# Nanobody substitutions against SecB

The target is preprotein translocase subunit SecB: MNVIGFNFTKIEASRSQEFKPGFTITTDIEFTDVREHALDVLKDGQAMIVSFLYRINYKDKKKDIATVYFEGDITLSVSKEEAKDITKQWKKRKLPNSFKIPFFNLILKKCTPKALIIEEDIGIPNHLPLPKIGPGQAPQEDEE

The starting nanobody, numbered sequentially along its chain: EVQLVESGGGLVQAGGSLRLSCVASGIPLNLHANAWYRQPPGNERDWVATIYPNKTEYADSVKGRFTVSRDNAKNTLYLQMNSLEPEDTATYYCWDKLLKIWGQGTLVTVSS

The predicted pose of the binder on its target:
């Protein structure tokens, strides 16, 4: 299996005016589609497309107060045997375990910088801690 | 390979304390939400606590007694359990929300 392409197909963000303390931030990645690529390009293999979503939700008491949302396509070059296995597992809405971590890492690599920029652009807190300089921290207790 | 491995379970008397550890390999824990769940004998898995990038949340039954934390240098999630009660007896699991994977669990038994 080789990854031969990555393309965003949707980039979307929204916010409400309410960023009180107490909101939670979660990141979610889901695979949404698997299909054969229409290209006549591979001698001994199959080009395939795996579609994904990437979503960061800011929630206050179950209410979404901001979202950063991407959709995209990963293009693969796989053997015809791999293509059959991928298609069979996708009928159960799964992917082979050997693909999951490389796909998550690729999605994180492409989406994380774009999300951080968008968060700054629409004035919402970053979903990841950024480096900061300050006095040393005391050992952590149950408050922060 | 990505996995979560819990440790630190054991037998402890009521009123005692215990610290559970969950060591992650293949994924940095500090980038997304992680949680502790517990499964009492013969029951469903119950939520205990979640650590988010920006805050922590606790089930009402453990609030004030349990503390979740992360150590980035060790890539380890902790659950500090104080004032243990027999009702806290369970297998404790850590969970990663991004990859949706569980650890194998560590048994905590609280005797009266």
């Amino acid at each position: 299996m080789n990854v031969i392409g990555f393309n965003f197909t949707k980039i979307e963000a929204s916010r409400s005016q309410e960023f009180k303390p107490g909101f939670t931030i979660t990141t979610d990645i889901e695979f949404t589609d698997v299909r054969e690529h229409a290209l006549d390009v591979l001698k001994d293999g199959q080009a395939m497309i795996v579609s994904f979503l990437y979503r960061i939700n800011y929630k206050d008491k179950k209410k979404d107060i901001a979202t950063v949302y991407f959709e995209g396509d990963i293009t693969l070059s796989v053997s015809k045997e791999e293509a059959k296995d991928i298609t069979k597992q996708w009928k159960k809405r799964k992917l082979p375990n050997s693909f999951k971590i490389p796909f998550f890492n690729l999605i994180l690599k492409k989406c994380t910088p774009k999300a951080l920029i968008i968060e700054e652009d629409i004035g919402i807190p970053n979903h990841l801690p950024l480096p900061k300089i300050g006095p040393g921290q005391a050992p952590q207790e149950d408050e922060e | 390979e990505v996995q979560l491995v819990e440790s630190g379970g054991g037998l402890v008397q009521a009123g005692g304390s215990l610290r559970l550890s969950c060591v992650a390999s293949g994924i940095p824990l500090n980038l997304h939400a992680n949680a502790w769940y517990r499964q009492p004998p013969g029951n469903e898995r119950d939520w205990v606590a979640t650590i988010y990038p920006n805050k922590t949340e606790y089930a009402d039954s453990v609030k004030g007694r349990f503390t979740v934390s992360r150590d980035n240098a060790k890539n380890t999630l902790y659950l500090q359990m104080n004032s243990l009660e027999p009702e806290d007896t369970a297998t404790y699991y850590c969970w990663d929300k991004l990859l949706k994977i569980w650890g194998q669990g560590t048994l905590v038994t609280v005797s009266s």

All structures and effects on binding described here come from computation, not from experiment.

## Lys100 to Ile

The binder's Lys100, in CDR3, forms a salt bridge with the target's Asp28. The predicted effect of Lys100 to Ile on binding is strongly negative. The candidate has no reliable placement on the target, plausibly because isoleucine offers the carboxylate no charged partner. The starting design remains the incumbent.

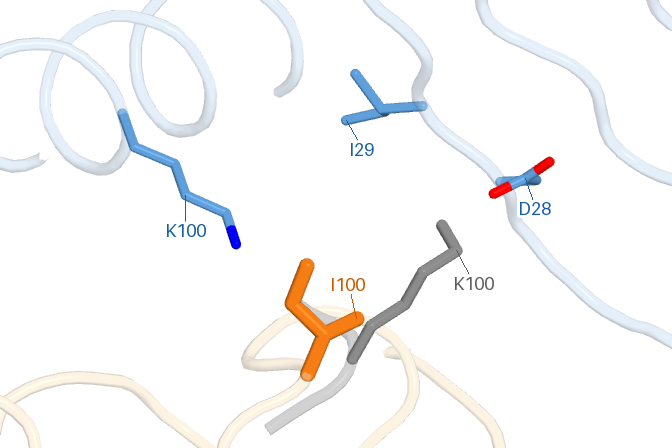
Lys100 to Ile, overlaid on the earlier pose near target Asp28 and Ile29, with the old side chain gray, the new one orange and target residues blue. Only one of the repeated predictions is pictured each time, with dashes for its possible hydrogen bonds; some don't hold up in repeat predictions, and the text doesn't count them.

## Pro53 to Asn

Pro53, in the binder's CDR2, only grazes target Ile25, His127 and Pro129. What this substitution does to predicted binding is weaken it greatly. Again the complex cannot be modelled with confidence. Such light contacts don't explain the loss, though proline's rigid backbone may hold the loop in shape for its neighbors. Pro53 stays.

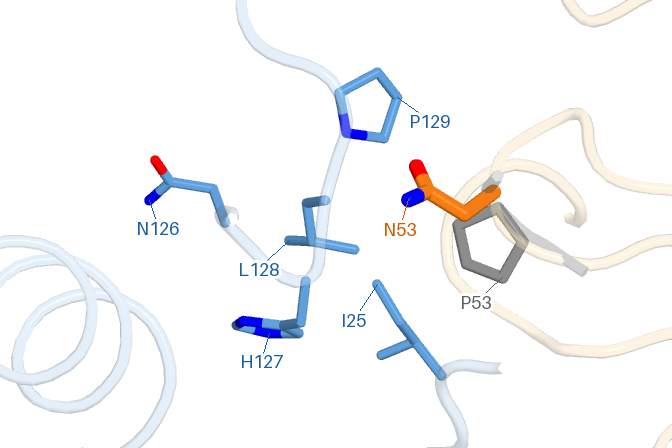
Pro53 to Asn, overlaid on the earlier pose near target Ile25, His127 and Pro129.

## His32 to Phe

The binder's His32, in CDR1, has no consistent contact with the target. My reading of the prediction is that His32 to Phe strengthens binding. The new ring rests against target Thr27 and Leu108, probably because it suits their nonpolar surfaces better than polar histidine does. The binder also shifts, so that its Lys97 gains a salt bridge to target Asp28 while its Leu98 leaves Thr27. This candidate becomes the incumbent.

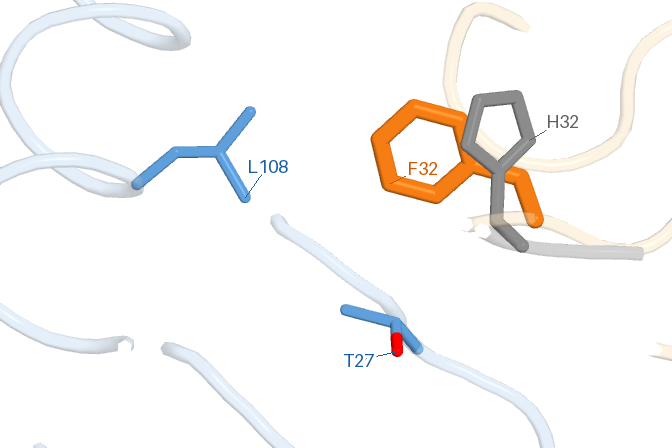
His32 to Phe beside target Thr27 and Leu108.

## Leu98 to Tyr

In CDR3, the binder's Leu98 lies against target Ile29 and Phe104. The computed effect of Leu98 to Tyr is severely negative. No dependable pose emerges. A likely explanation is that this hydrophobic patch fits leucine but cannot accommodate a longer, rigid ring tipped with a hydroxyl. Leu98 is retained.

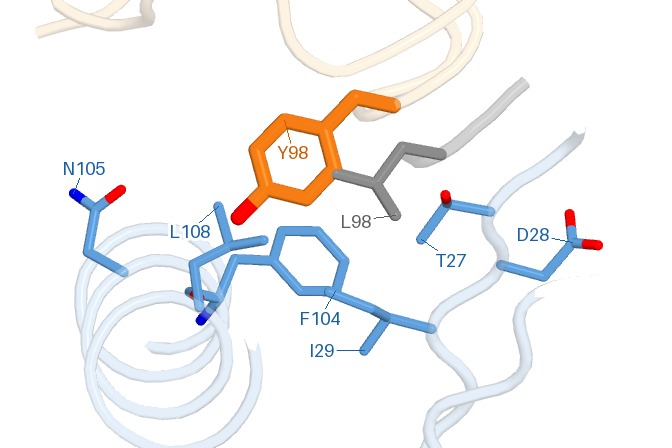
Leu98 to Tyr near target Ile29 and Phe104.

## Leu31 to Ile

Leu31, in the binder's CDR1, contacts target Leu128. What Leu31 to Ile does to modelled binding is leave it about as it is. Isoleucine reaches the same Leu128, which suggests that this hydrophobic contact is indifferent to where the side chain branches. The incumbent keeps its leucine.

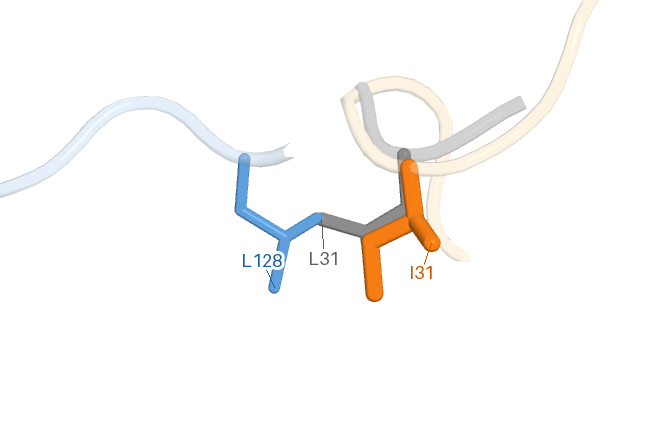
Leu31 to Ile beside target Leu128.

## Phe32 to Val and Ile101 to Thr

The binder's Phe32 covers target Thr27 and Leu108, while its Ile101, in CDR3, just brushes target Asn97. Going by the prediction, this pair weakens binding. The pose moves, Val32 retains only a faint touch on Thr27, and Thr101 hydrogen-bonds to Asn97. The new bond may not make up for the lost ring, but the two effects cannot be separated. Neither substitution is kept.

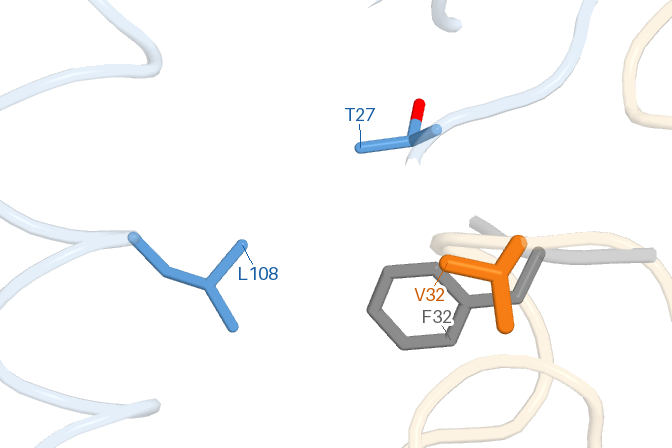
Phe32 to Val beside target Thr27 and Leu108.

## Lys97 to Arg

The binder's Lys97, in CDR3, leans on target Thr26 and pairs with Asp28. The predicted effect of Lys97 to Arg is positive. Arginine has the same partners, so the contacts alone don't account for the gain. Its flat guanidinium group may engage the carboxylate with better geometry. Arg97 joins Phe32 in the new incumbent.

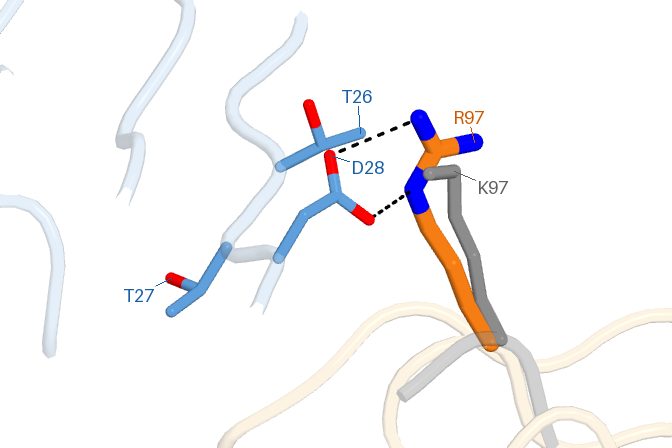
Lys97 to Arg beside target Thr26 and Asp28.

## Tyr52 to Ser

Tyr52, in the binder's CDR2, spans Thr24 and Thr26 on a target strand. What Tyr52 to Ser does to computed binding is weaken it. Serine only skims Thr24 and Ile25, and its neighbors adjust. Binder Asn54 hydrogen-bonds to the backbone of target Ile25, binder Glu57 hydrogen-bonds to Thr24, and binder Lys55 trades its packing against Thr24 for Gly22. These additions apparently cannot replace a broad ring covering the threonines, and Tyr52 stays.

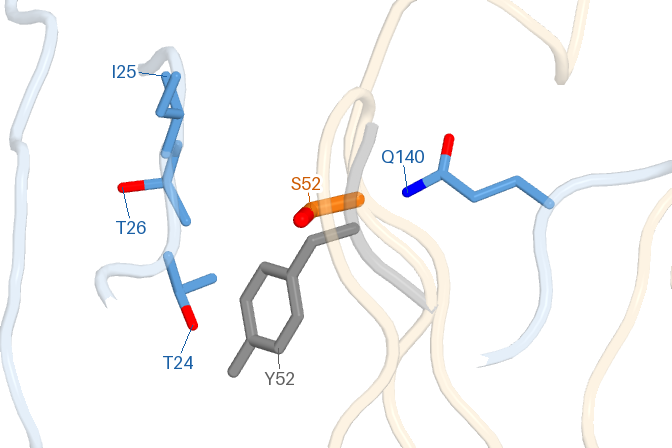
Tyr52 to Ser near target Thr24, Ile25 and Thr26.

## Leu31 to Pro and Asn34 to Gln

Within the binder's CDR1, Leu31 touches target Leu128, and Asn34 has no lasting target contact. I take from the modelling that this pair strengthens binding. Pro31 still meets Leu128 and Gln34 makes no stable contact either, so the contacts leave the gain unexplained. Proline might stiffen the loop, or glutamine might support it from within, but neither is tested alone. Both enter the incumbent.

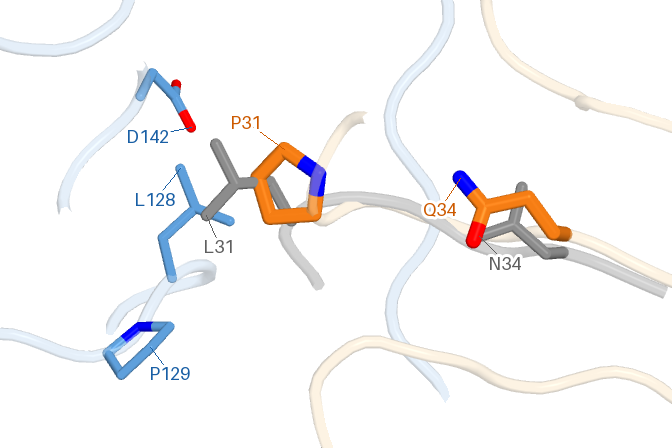
Leu31 to Pro and Asn34 to Gln, shown with target Leu128, Pro129 and Asp142.

## Phe32 to His and Tyr52 to Ala

The binder's Phe32 now contacts target Leu128 as well as Thr27 and Leu108, and its Tyr52 sits over Thr24 and Thr26. The modelled effect of replacing both is strongly negative. His32 makes only glancing contact with Thr27 and Leu108, as does Ala52 with Thr24 and Ile25. The hydrogen bonds from binder Asn54 and Glu57 seen with Ser52 reappear. Both substitutions probably contribute, since histidine at 32 and a small residue at 52 have each fared worse separately. The incumbent stands.

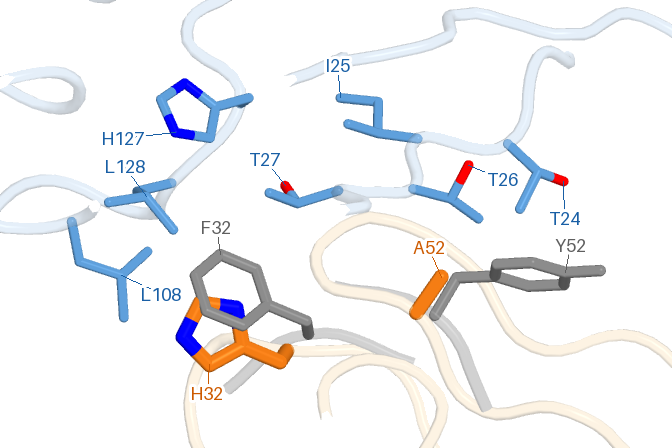
Phe32 to His and Tyr52 to Ala near target Thr24, Thr26, Thr27 and Leu108.

## Phe32 to Leu and Ile101 to Leu

Here the binder's Phe32 again starts against target Thr27, Leu108 and Leu128, with its Ile101 lightly touching Asn97. What the pair does to predicted binding is weaken it. The binder repositions, Leu32 holds no consistent contact, and Leu101 still only brushes Asn97. This hints that position 32 needs the ring's shape and reach as well as hydrophobicity, although the second substitution could share the blame. Both are dropped.

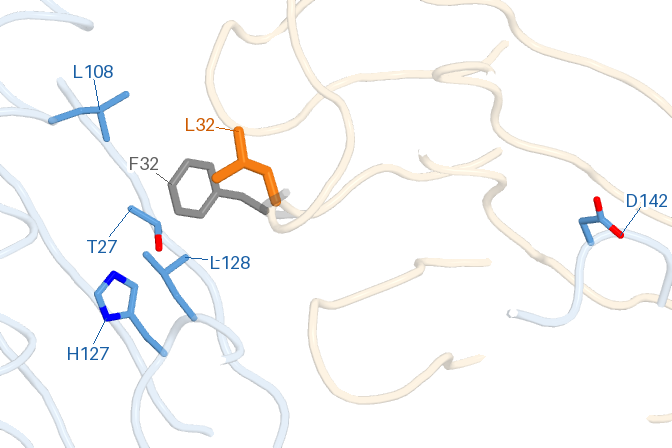
Phe32 to Leu near target Thr27, Leu108 and Leu128.

## Lys55 to Glu

The binder's Lys55, in CDR2, hydrogen-bonds to the backbone of target Gly22 and rests on Thr24. My reading is that Lys55 to Glu leaves predicted binding roughly unchanged. The pose shifts, and glutamate lies against Gly22 without that bond or the Thr24 contact. Tolerance of a charge reversal suggests that the lysine contributes little. The incumbent carries on with Lys55.

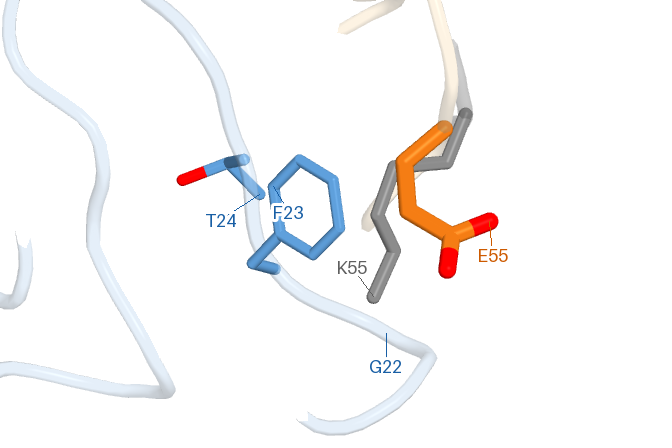
Lys55 to Glu near target Gly22, Phe23 and Thr24.

## Arg97 to Phe

The binder's Arg97 runs along target Thr26 and forms a salt bridge with Asp28. The computed effect of Arg97 to Phe is strongly negative. The pose changes and the ring finds no steady partner. An acidic neighbor presumably calls for positive charge, which hydrophobic bulk cannot supply. Arg97 remains.

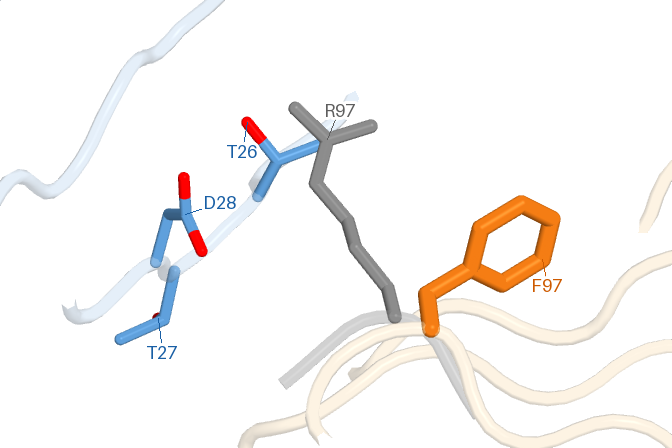
Arg97 to Phe near target Thr26 and Asp28.

## Leu98 to Asn

In the incumbent, Leu98 nestles against target Asp28, Ile29 and Phe104. What Leu98 to Asn does to modelled binding is weaken it sharply. Asparagine hydrogen-bonds to the Ile29 backbone but gives up the packing. As the binder shifts, its Pro31 reaches target Thr27, its Phe32 reaches Ile29, and its Asn54 bonds to the Ile25 backbone. Together with the tyrosine result, this suggests that the site wants a nonpolar side chain of about leucine's size, whatever contacts form elsewhere. Leu98 stays.

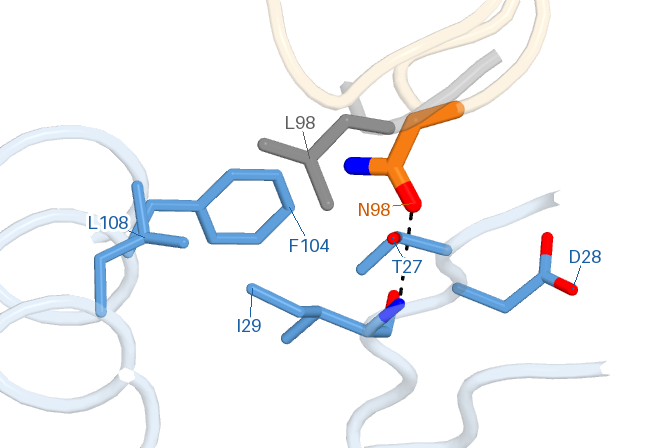
Leu98 to Asn near target Asp28, Ile29 and Phe104.

## Arg97 to Lys

This candidate also replaces the binder's Arg97, the partner of target Thr26 and Asp28. As I read the prediction, Arg97 to Lys weakens binding. Lysine preserves both the packing and the salt bridge, and binder Asn54 gains a hydrogen bond to the target's Ile25 backbone. The contacts don't explain the drop, but it agrees with the earlier preference for arginine. The incumbent is unchanged.

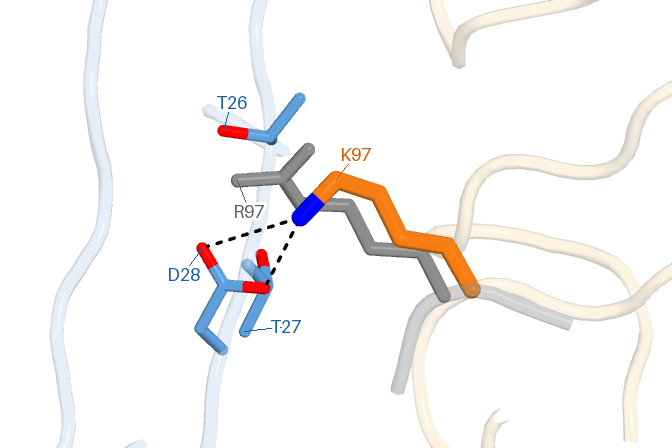
Arg97 to Lys beside target Thr26 and Asp28.

## The final design

The best design carries Leu31 to Pro, His32 to Phe, Asn34 to Gln and Lys97 to Arg. It is predicted to bind far better than the start, with a confidently modelled interface.

Its sequence is: EVQLVESGGGLVQAGGSLRLSCVASGIPLNPFAQAWYRQPPGNERDWVATIYPNKTEYADSVKGRFTVSRDNAKNTLYLQMNSLEPEDTATYYCWDRLLKIWGQGTLVTVSS

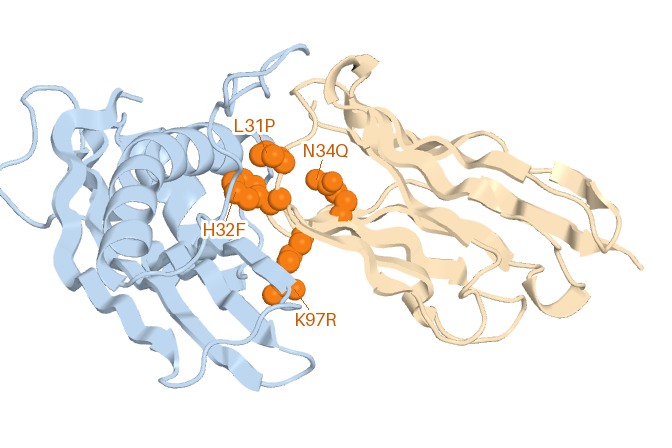
The final complex, with the target pale blue, the binder pale orange and the side chains that differ from the start as orange spheres.

## What SecB wants from a binder

The predictions favor a binder that covers the target strand from Thr24 to Ile29 and the hydrophobic residues beside it. That means phenylalanine at binder position 32 for Thr27, Leu108 and Leu128, tyrosine at 52 for Thr24 and Thr26, and leucine at 98 for Ile29 and Phe104. Target Asp28 is best met by arginine at 97, with lysine second and phenylalanine far behind.

The predictions also favor keeping the binder's Pro53 and Lys100, each tested only in the starting design, even though neither is a main contact in the final one. Pro31 and Gln34 are supported only as a pair. There is some freedom at binder position 31, where isoleucine can stand in for leucine, and at 55, which accepts either charge.

The substitutions to avoid are those that shrink the rings at 32 and 52, remove the positive charges in CDR3, or put a polar or oversized residue at 98. In these models, candidates that give up central packing fare worse even when they gain hydrogen bonds.